# Fitting a minibinder to a charged face of a DnaJ domain

A surface rich in charged side chains poses a chemical problem: those groups are already comfortable in water, and a binder must offer something in return for displacing it. The target here, a DnaJ domain-containing protein from Bacilli, presents such a surface, with basic and acidic residues interspersed among aromatic and aliphatic ones.

All structures and binding outcomes described here are computed, and none is measured.

Target sequence: MNNTEFYDRLGVSKNASPDEIKKAYRKLSKKYHPDINKDPGAEDKYKEVQEAYETLSDPQKRSAYYQYGPA

Starting 76-residue minibinder: MSIEREKELNRERYEELEREMMSIHRRLQRRIAAGQMSRAEIKRTKEEINRYFDERLDLQDENQRLDREEARLRSQ

In silico complex, binder last:
Amino acid sequence: MNNTEFYDRLGVSKNASPDEIKKAYRKLSKKYHPDINKDPGAEDKYKEVQEAYETLSDPQKRSAYYQYGPA
Amino acid sequence: MSIEREKELNRERYEELEREMMSIHRRLQRRIAAGQMSRAEIKRTKEEINRYFDERLDLQDENQRLDREEARLRSQ
Repeated sequence: MNNTEFYDRLGVSKNASPDEIKKAYRKLSKKYHPDINKDPGAEDKYKEVQEAYETLSDPQKRSAYYQYGPA
Repeated sequence: MSIEREKELNRERYEELEREMMSIHRRLQRRIAAGQMSRAEIKRTKEEINRYFDERLDLQDENQRLDREEARLRSQ
């Protein structure tokens, strides 16, 4: 319901440091990369992880997400 | 050197690393299927792929920084 969706996708807290976010992103991206992982749903998970990282890795976008949530 | 030129060089390097990473991955999968790799060899190769991935991430982060610098300069 609230603004934790992207954090939940990466498995990190709302207080996660940039390094923690980057480390989580690396782990999940490698796990679900569609050329590496052919399991059903891997591509969708990969896209979800990419979306979360695009927002949370940019301080300005992260601040806006904290206040307003995903658009 | 312009910000646009730096971003283009970074995109070219990103694409090069992606191609190299995928070539290594495809070779790994073929050798696993053929029974030609030990667990230790597989682990070392996956670590190499991870290093390519980390460099690609660094290039994306740098171009995001350059985008912000470009926007800052336009607002002057």

The binder's first helix lies against the target loop carrying H33, D35 and I36. Its second helix runs along the target's K22, Y25, R26, S29 and K30. Each mutant is made from the best design so far and compared with it.

## The basic helix and the edges of the site

The first mutant, D54->L, replaces a second-helix aspartate that forms salt bridges with the target's R26 and K30. Introduced into the starting design, it produces a predicted loss in binding. The binder no longer settles into a reliable position, probably because leucine has no charge with which to meet these basic side chains.

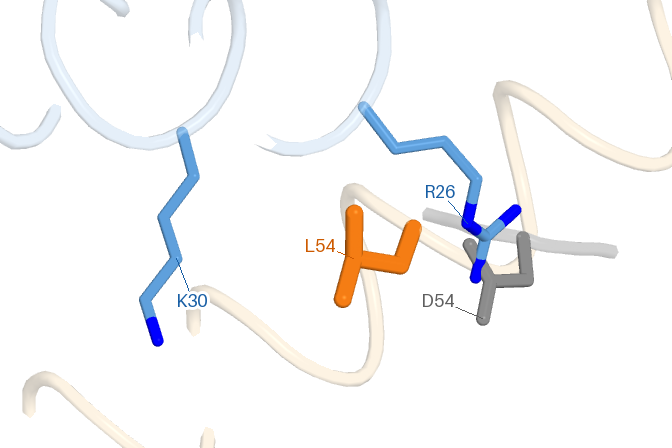
Binder D54->L beside target R26 and K30, with the old side chain gray, the new one orange and target residues blue. Only one of the repeated predictions is pictured each time, with dashes for its possible hydrogen bonds; only those that persist from model to model count as bonds in the text.

One turn earlier, N50->A shortens a binder asparagine that only grazes the target's K30. This mutant is predicted to be looser than the starting design. Its placement on the target becomes uncertain, which so light a contact does not readily explain.

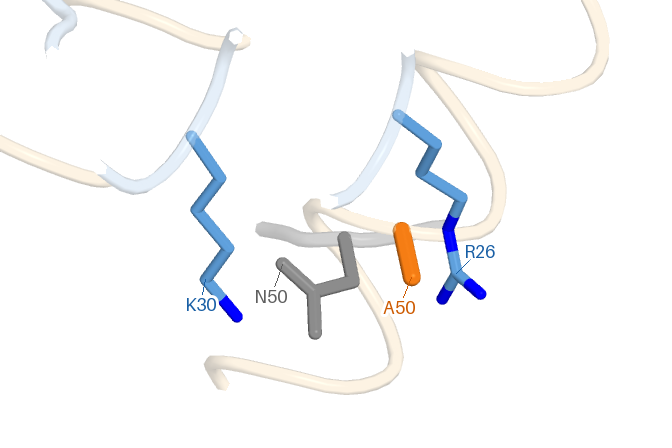
Binder N50->A with target R26 and K30.

Farther along the helix, Q64->A trims a binder glutamine that brushes the target's S57. The computed outcome is no real change in binding. Alanine makes no lasting contact, suggesting that the glutamine contributes little.

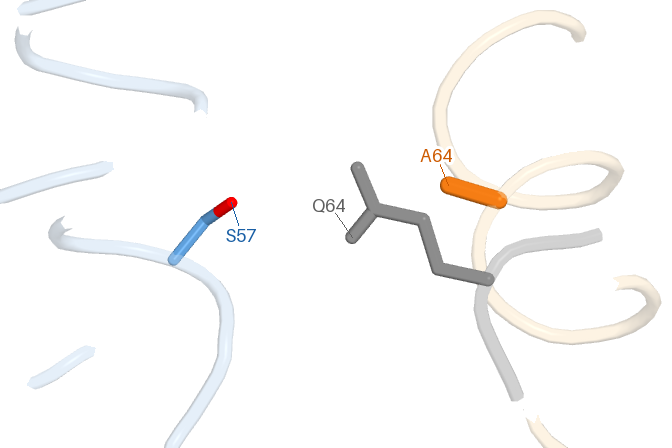
Binder Q64->A near target S57.

On the first helix, H25->Y replaces a binder histidine that rests against the target's I36 and hydrogen bonds to the backbone of D35. The substitution produces no net change in predicted binding. Tyrosine gives up the hydrogen bond but still covers I36, so the ring contact may be the more useful part. The histidine stays.

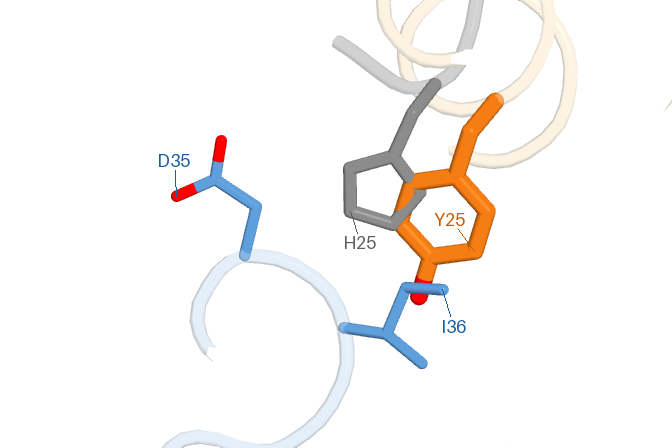
Binder H25->Y beside target D35 and I36.

D54->Q offers a neutral amide in place of the binder's salt bridges to target R26 and K30. The model rates it as probably looser. As with leucine, no dependable arrangement emerges. Polarity alone appears insufficient here, which points to the negative charge, although glutamine's extra length could also matter.

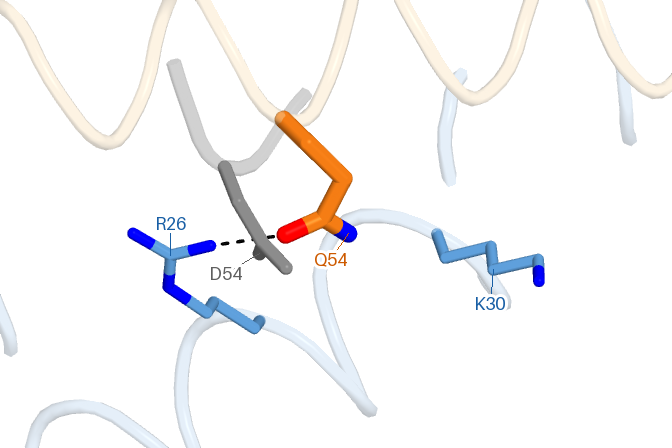
Binder D54->Q facing target R26 and K30.

## The middle of the second helix

F53->Q removes a binder ring that lies across the target's S29, K30 and H33. The predicted outcome is a loss of binding, and the complex becomes poorly defined. A flexible, polar glutamine is probably a poor replacement for a flat surface that can cover a histidine ring and the carbon stem of a lysine.

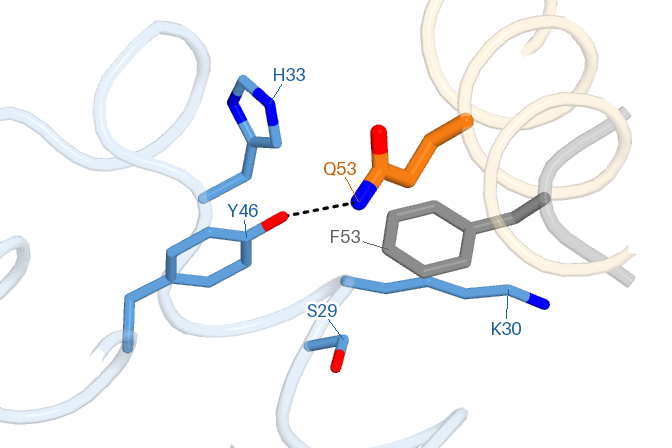
Binder F53->Q among target S29, K30, H33 and Y46.

L57->F enlarges a binder leucine that sits against the target's Y25 and R26. It produces a predicted gain in binding. Phenylalanine keeps those neighbors and reaches target S29 and K30 as well, apparently covering nonpolar surface that leucine leaves open. This mutant becomes the best design so far.

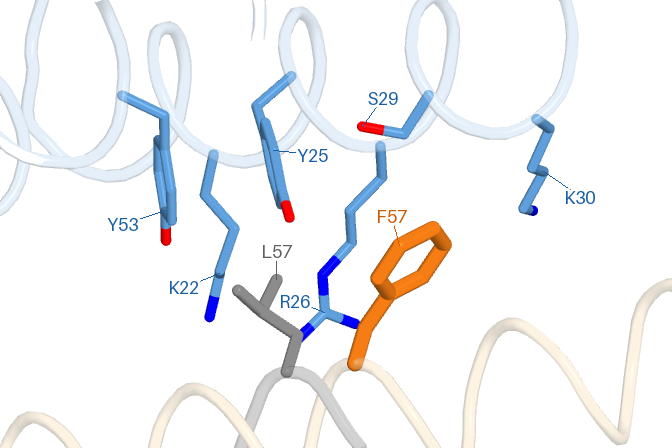
Binder L57->F with target K22, Y25, R26, S29, K30 and Y53.

With F57 in place, the binder's N50 hydrogen bonds to the target's K30, and N50->S shortens it. The mutant is predicted to be looser. Serine still bonds to K30, while a more distant hydrogen bond, from binder Q60 to target Y25, disappears. The local contacts do not account for the loss.

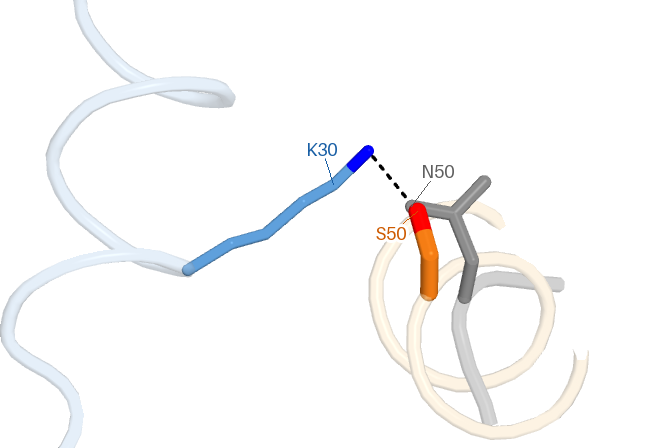
Binder N50->S beside target K30.

F57->W puts a larger ring system where the binder's phenylalanine touches target Y25, R26, S29 and K30. The computed outcome is a large loss of binding. The model cannot place the binder with confidence, suggesting that the indole is too bulky or the wrong shape for this space.

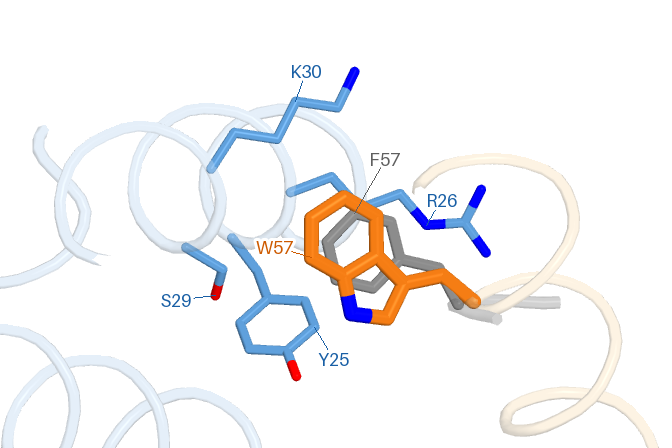
Binder F57->W with target Y25, R26, S29 and K30.

F57->D exchanges the same binder ring, and its contacts with those target residues, for a small acid. It produces a large loss in predicted binding, again with no well-defined complex. Although positive charges lie close by, this position seems to need a nonpolar group of the right size, so F57 stays.

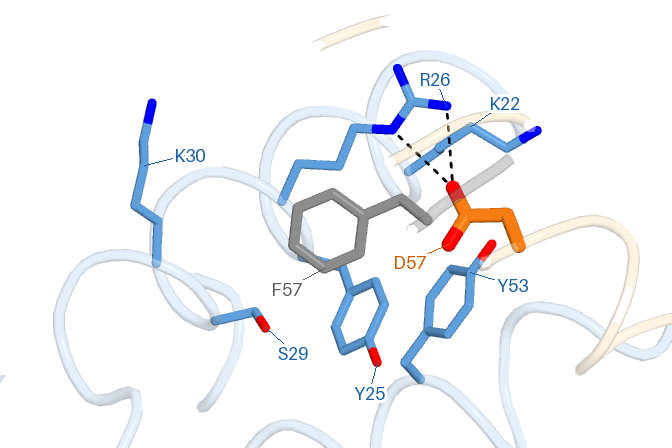
Binder F57->D with target K22, Y25, R26, S29, K30 and Y53.

## The acidic flanks

Q64->R lengthens a binder side chain that now only skims the target's Y53 and S57, and gives it a positive charge. The mutant is predicted to be much tighter. Arginine lies against target Y53 and forms a salt bridge with target E54, and binder D61 also comes to rest on that tyrosine. Binder F57 and Q60 lose their contacts with target Y25, but the new combination of reach and charge appears to more than compensate. R64 is carried forward.

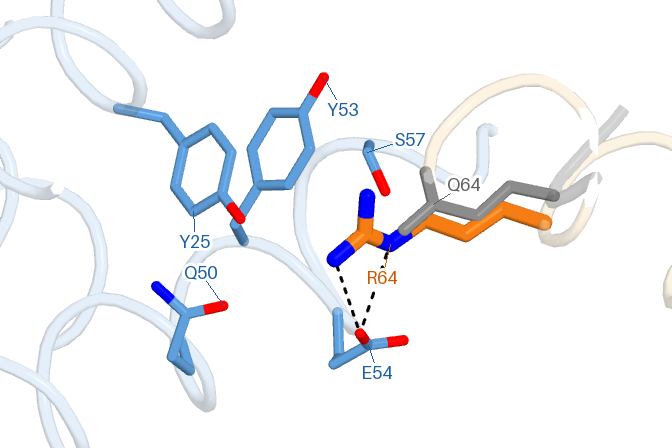
Binder Q64->R with target Y25, Q50, Y53, E54 and S57.

On the first helix, E18->Q neutralizes a binder glutamate that sits close to the like-charged D35 of the target. The predicted outcome is a gain in binding. Glutamine hydrogen bonds to D35, plausibly turning a repulsion into an attraction with little change in size. Elsewhere, binder M21 gains contact with target D35, binder D54 pairs with target R26, and binder F57 reaches target H33. Q18 joins F57 and R64 in the best design so far.

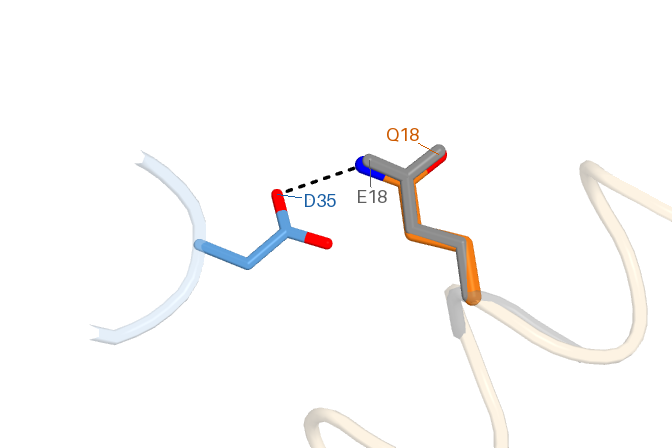
Binder E18->Q beside target D35.

R64->V puts a short, branched side chain in place of the binder arginine that engages target Y53 and E54. It produces a large predicted loss in binding. Valine makes no sustained contact, which fits a need for reach and charge. Binder D54, F57 and D61 also lose interactions with target R26, H33 and Y53, respectively, and a new salt bridge from binder R68 to target D58 does not make up the difference.

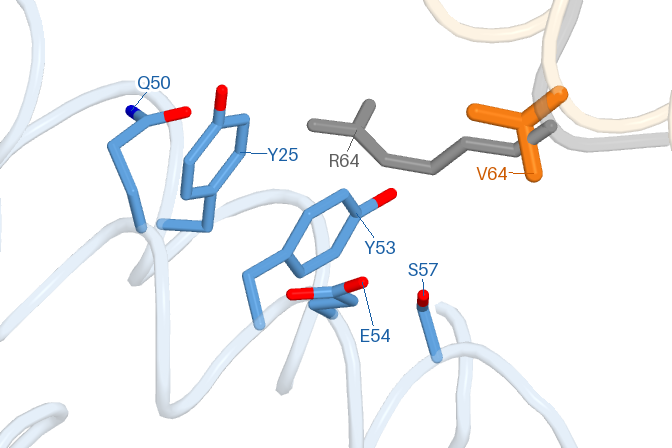
Binder R64->V with target Y25, Q50, Y53, E54 and S57.

Q18->L replaces the binder amide that hydrogen bonds to target D35 with a hydrocarbon. This mutant is predicted to be much looser. Leucine hardly meets D35, and the salt bridge from binder D54 to target R26 is lost. Since leucine is also uncharged, removing the repulsion is apparently not enough: the aspartate seems to need a hydrogen bond donor.

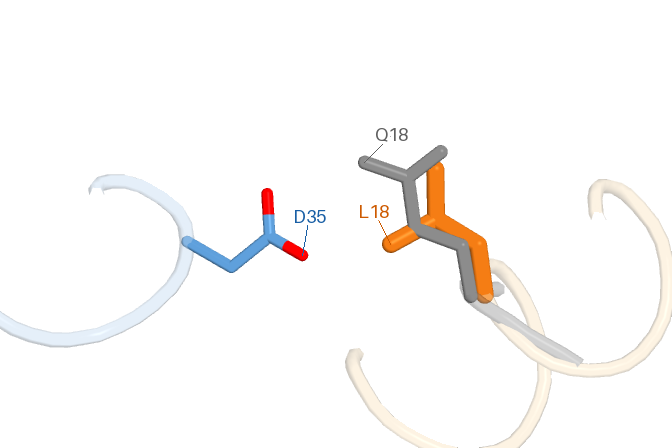
Binder Q18->L beside target D35.

## Around the histidine loop

F53->V shrinks the binder ring that now touches target K30, H33 and I36. The computed outcome is a large loss of binding, with no trustworthy placement of the binder. Taken with the glutamine mutant, this suggests that the position needs a broad nonpolar face, which valine is too small to supply.

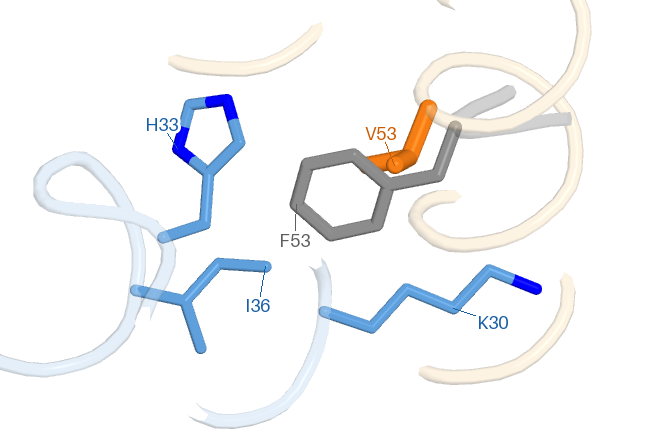
Binder F53->V with target K30, H33 and I36.

R56->F replaces a second-helix arginine that forms a salt bridge with the target's D35. It produces a large loss in predicted binding. The ring makes only glancing contact with target Y46. Binder F57, Q60 and R64 gain contacts with target Y25, while binder D54 loses target R26 and binder F57 loses target H33. The likely cost is leaving D35 without its positive partner.

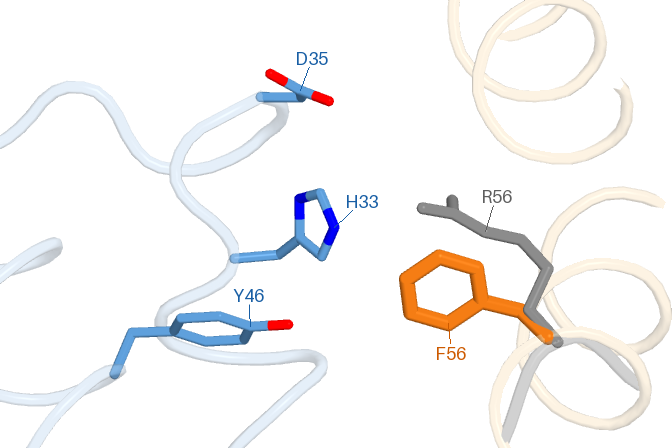
Binder R56->F with target H33, D35 and Y46.

H25->Y is now made in the best design so far, where the binder's histidine simply rests on target I36. The model rates it as probably indistinguishable. Tyrosine keeps that contact and hydrogen bonds to the I36 backbone, while binder R64 gains a hydrogen bond to the target's own Y25. Either ring seems to serve, and the histidine stays.

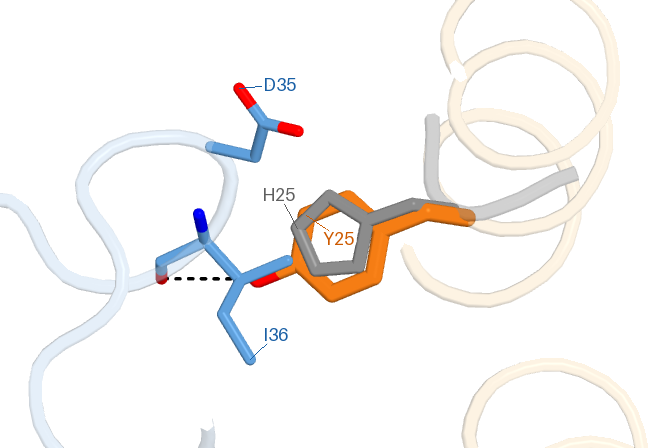
Binder H25->Y beside target D35 and I36.

N50->S also returns, with the binder's asparagine now only brushing target K30. The predicted outcome is no real change in binding. Serine hydrogen bonds to K30, while binder D54 loses its salt bridge to target R26 and binder F57 its contact with target H33. The same substitution was unfavorable earlier, so its effect seems to depend on the rest of the interface. N50 stays.

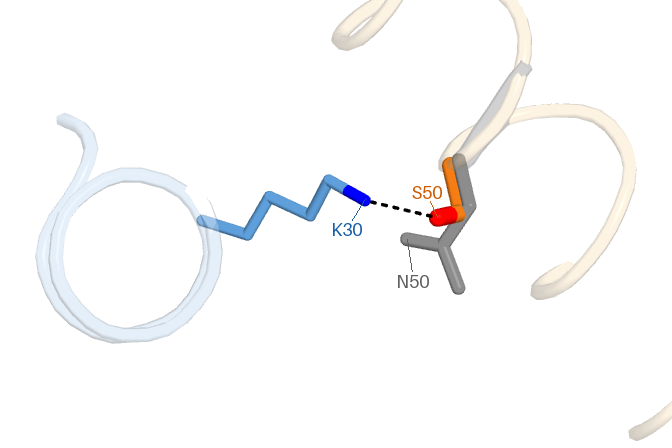
Binder N50->S beside target K30.

## What this target wants from a binder

The best design overall carries E18->Q/L57->F/Q64->R. It is predicted to bind much more tightly than the starting design, through a confidently modelled interface.

Final sequence: MSIEREKELNRERYEELQREMMSIHRRLQRRIAAGQMSRAEIKRTKEEINRYFDERFDLQDENRRLDREEARLRSQ

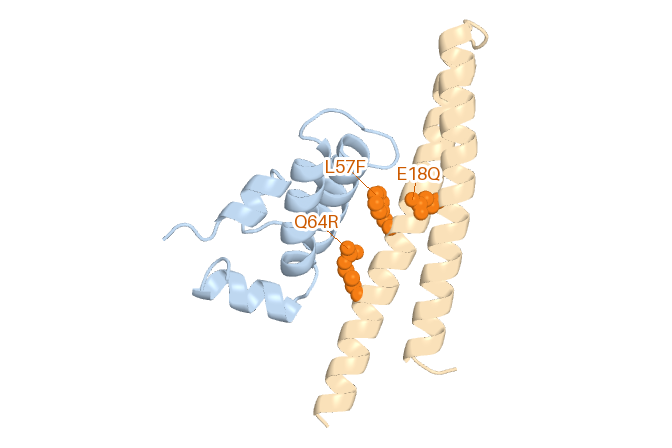
The whole final complex, with the target pale blue, the binder pale orange and the side chains that differ from the start as orange spheres.

The predictions favor an aromatic center ringed by matched polar groups. Phenylalanines at binder positions 53 and 57 together cover target R26, S29, K30, H33 and I36. Glutamine and valine are disfavored at 53. At 57, leucine is predicted to be weaker, and tryptophan and aspartate much weaker.

Around that center, they favor an acid at binder position 54 facing target R26 and K30, where binder D58 and D61 also pair with R26 in the final model. Target D35 is best served by a neutral hydrogen bond donor at binder position 18 and an arginine at 56. At the other flank, an arginine at binder position 64 reaches target Y53 and E54. Binder position 25 accepts histidine or tyrosine, while shortening binder N50 brings no predicted benefit.

The choices to avoid are an acid beside target D35, a hydrophobic side chain in place of these polar partners, and too much or too little bulk at the aromatic center.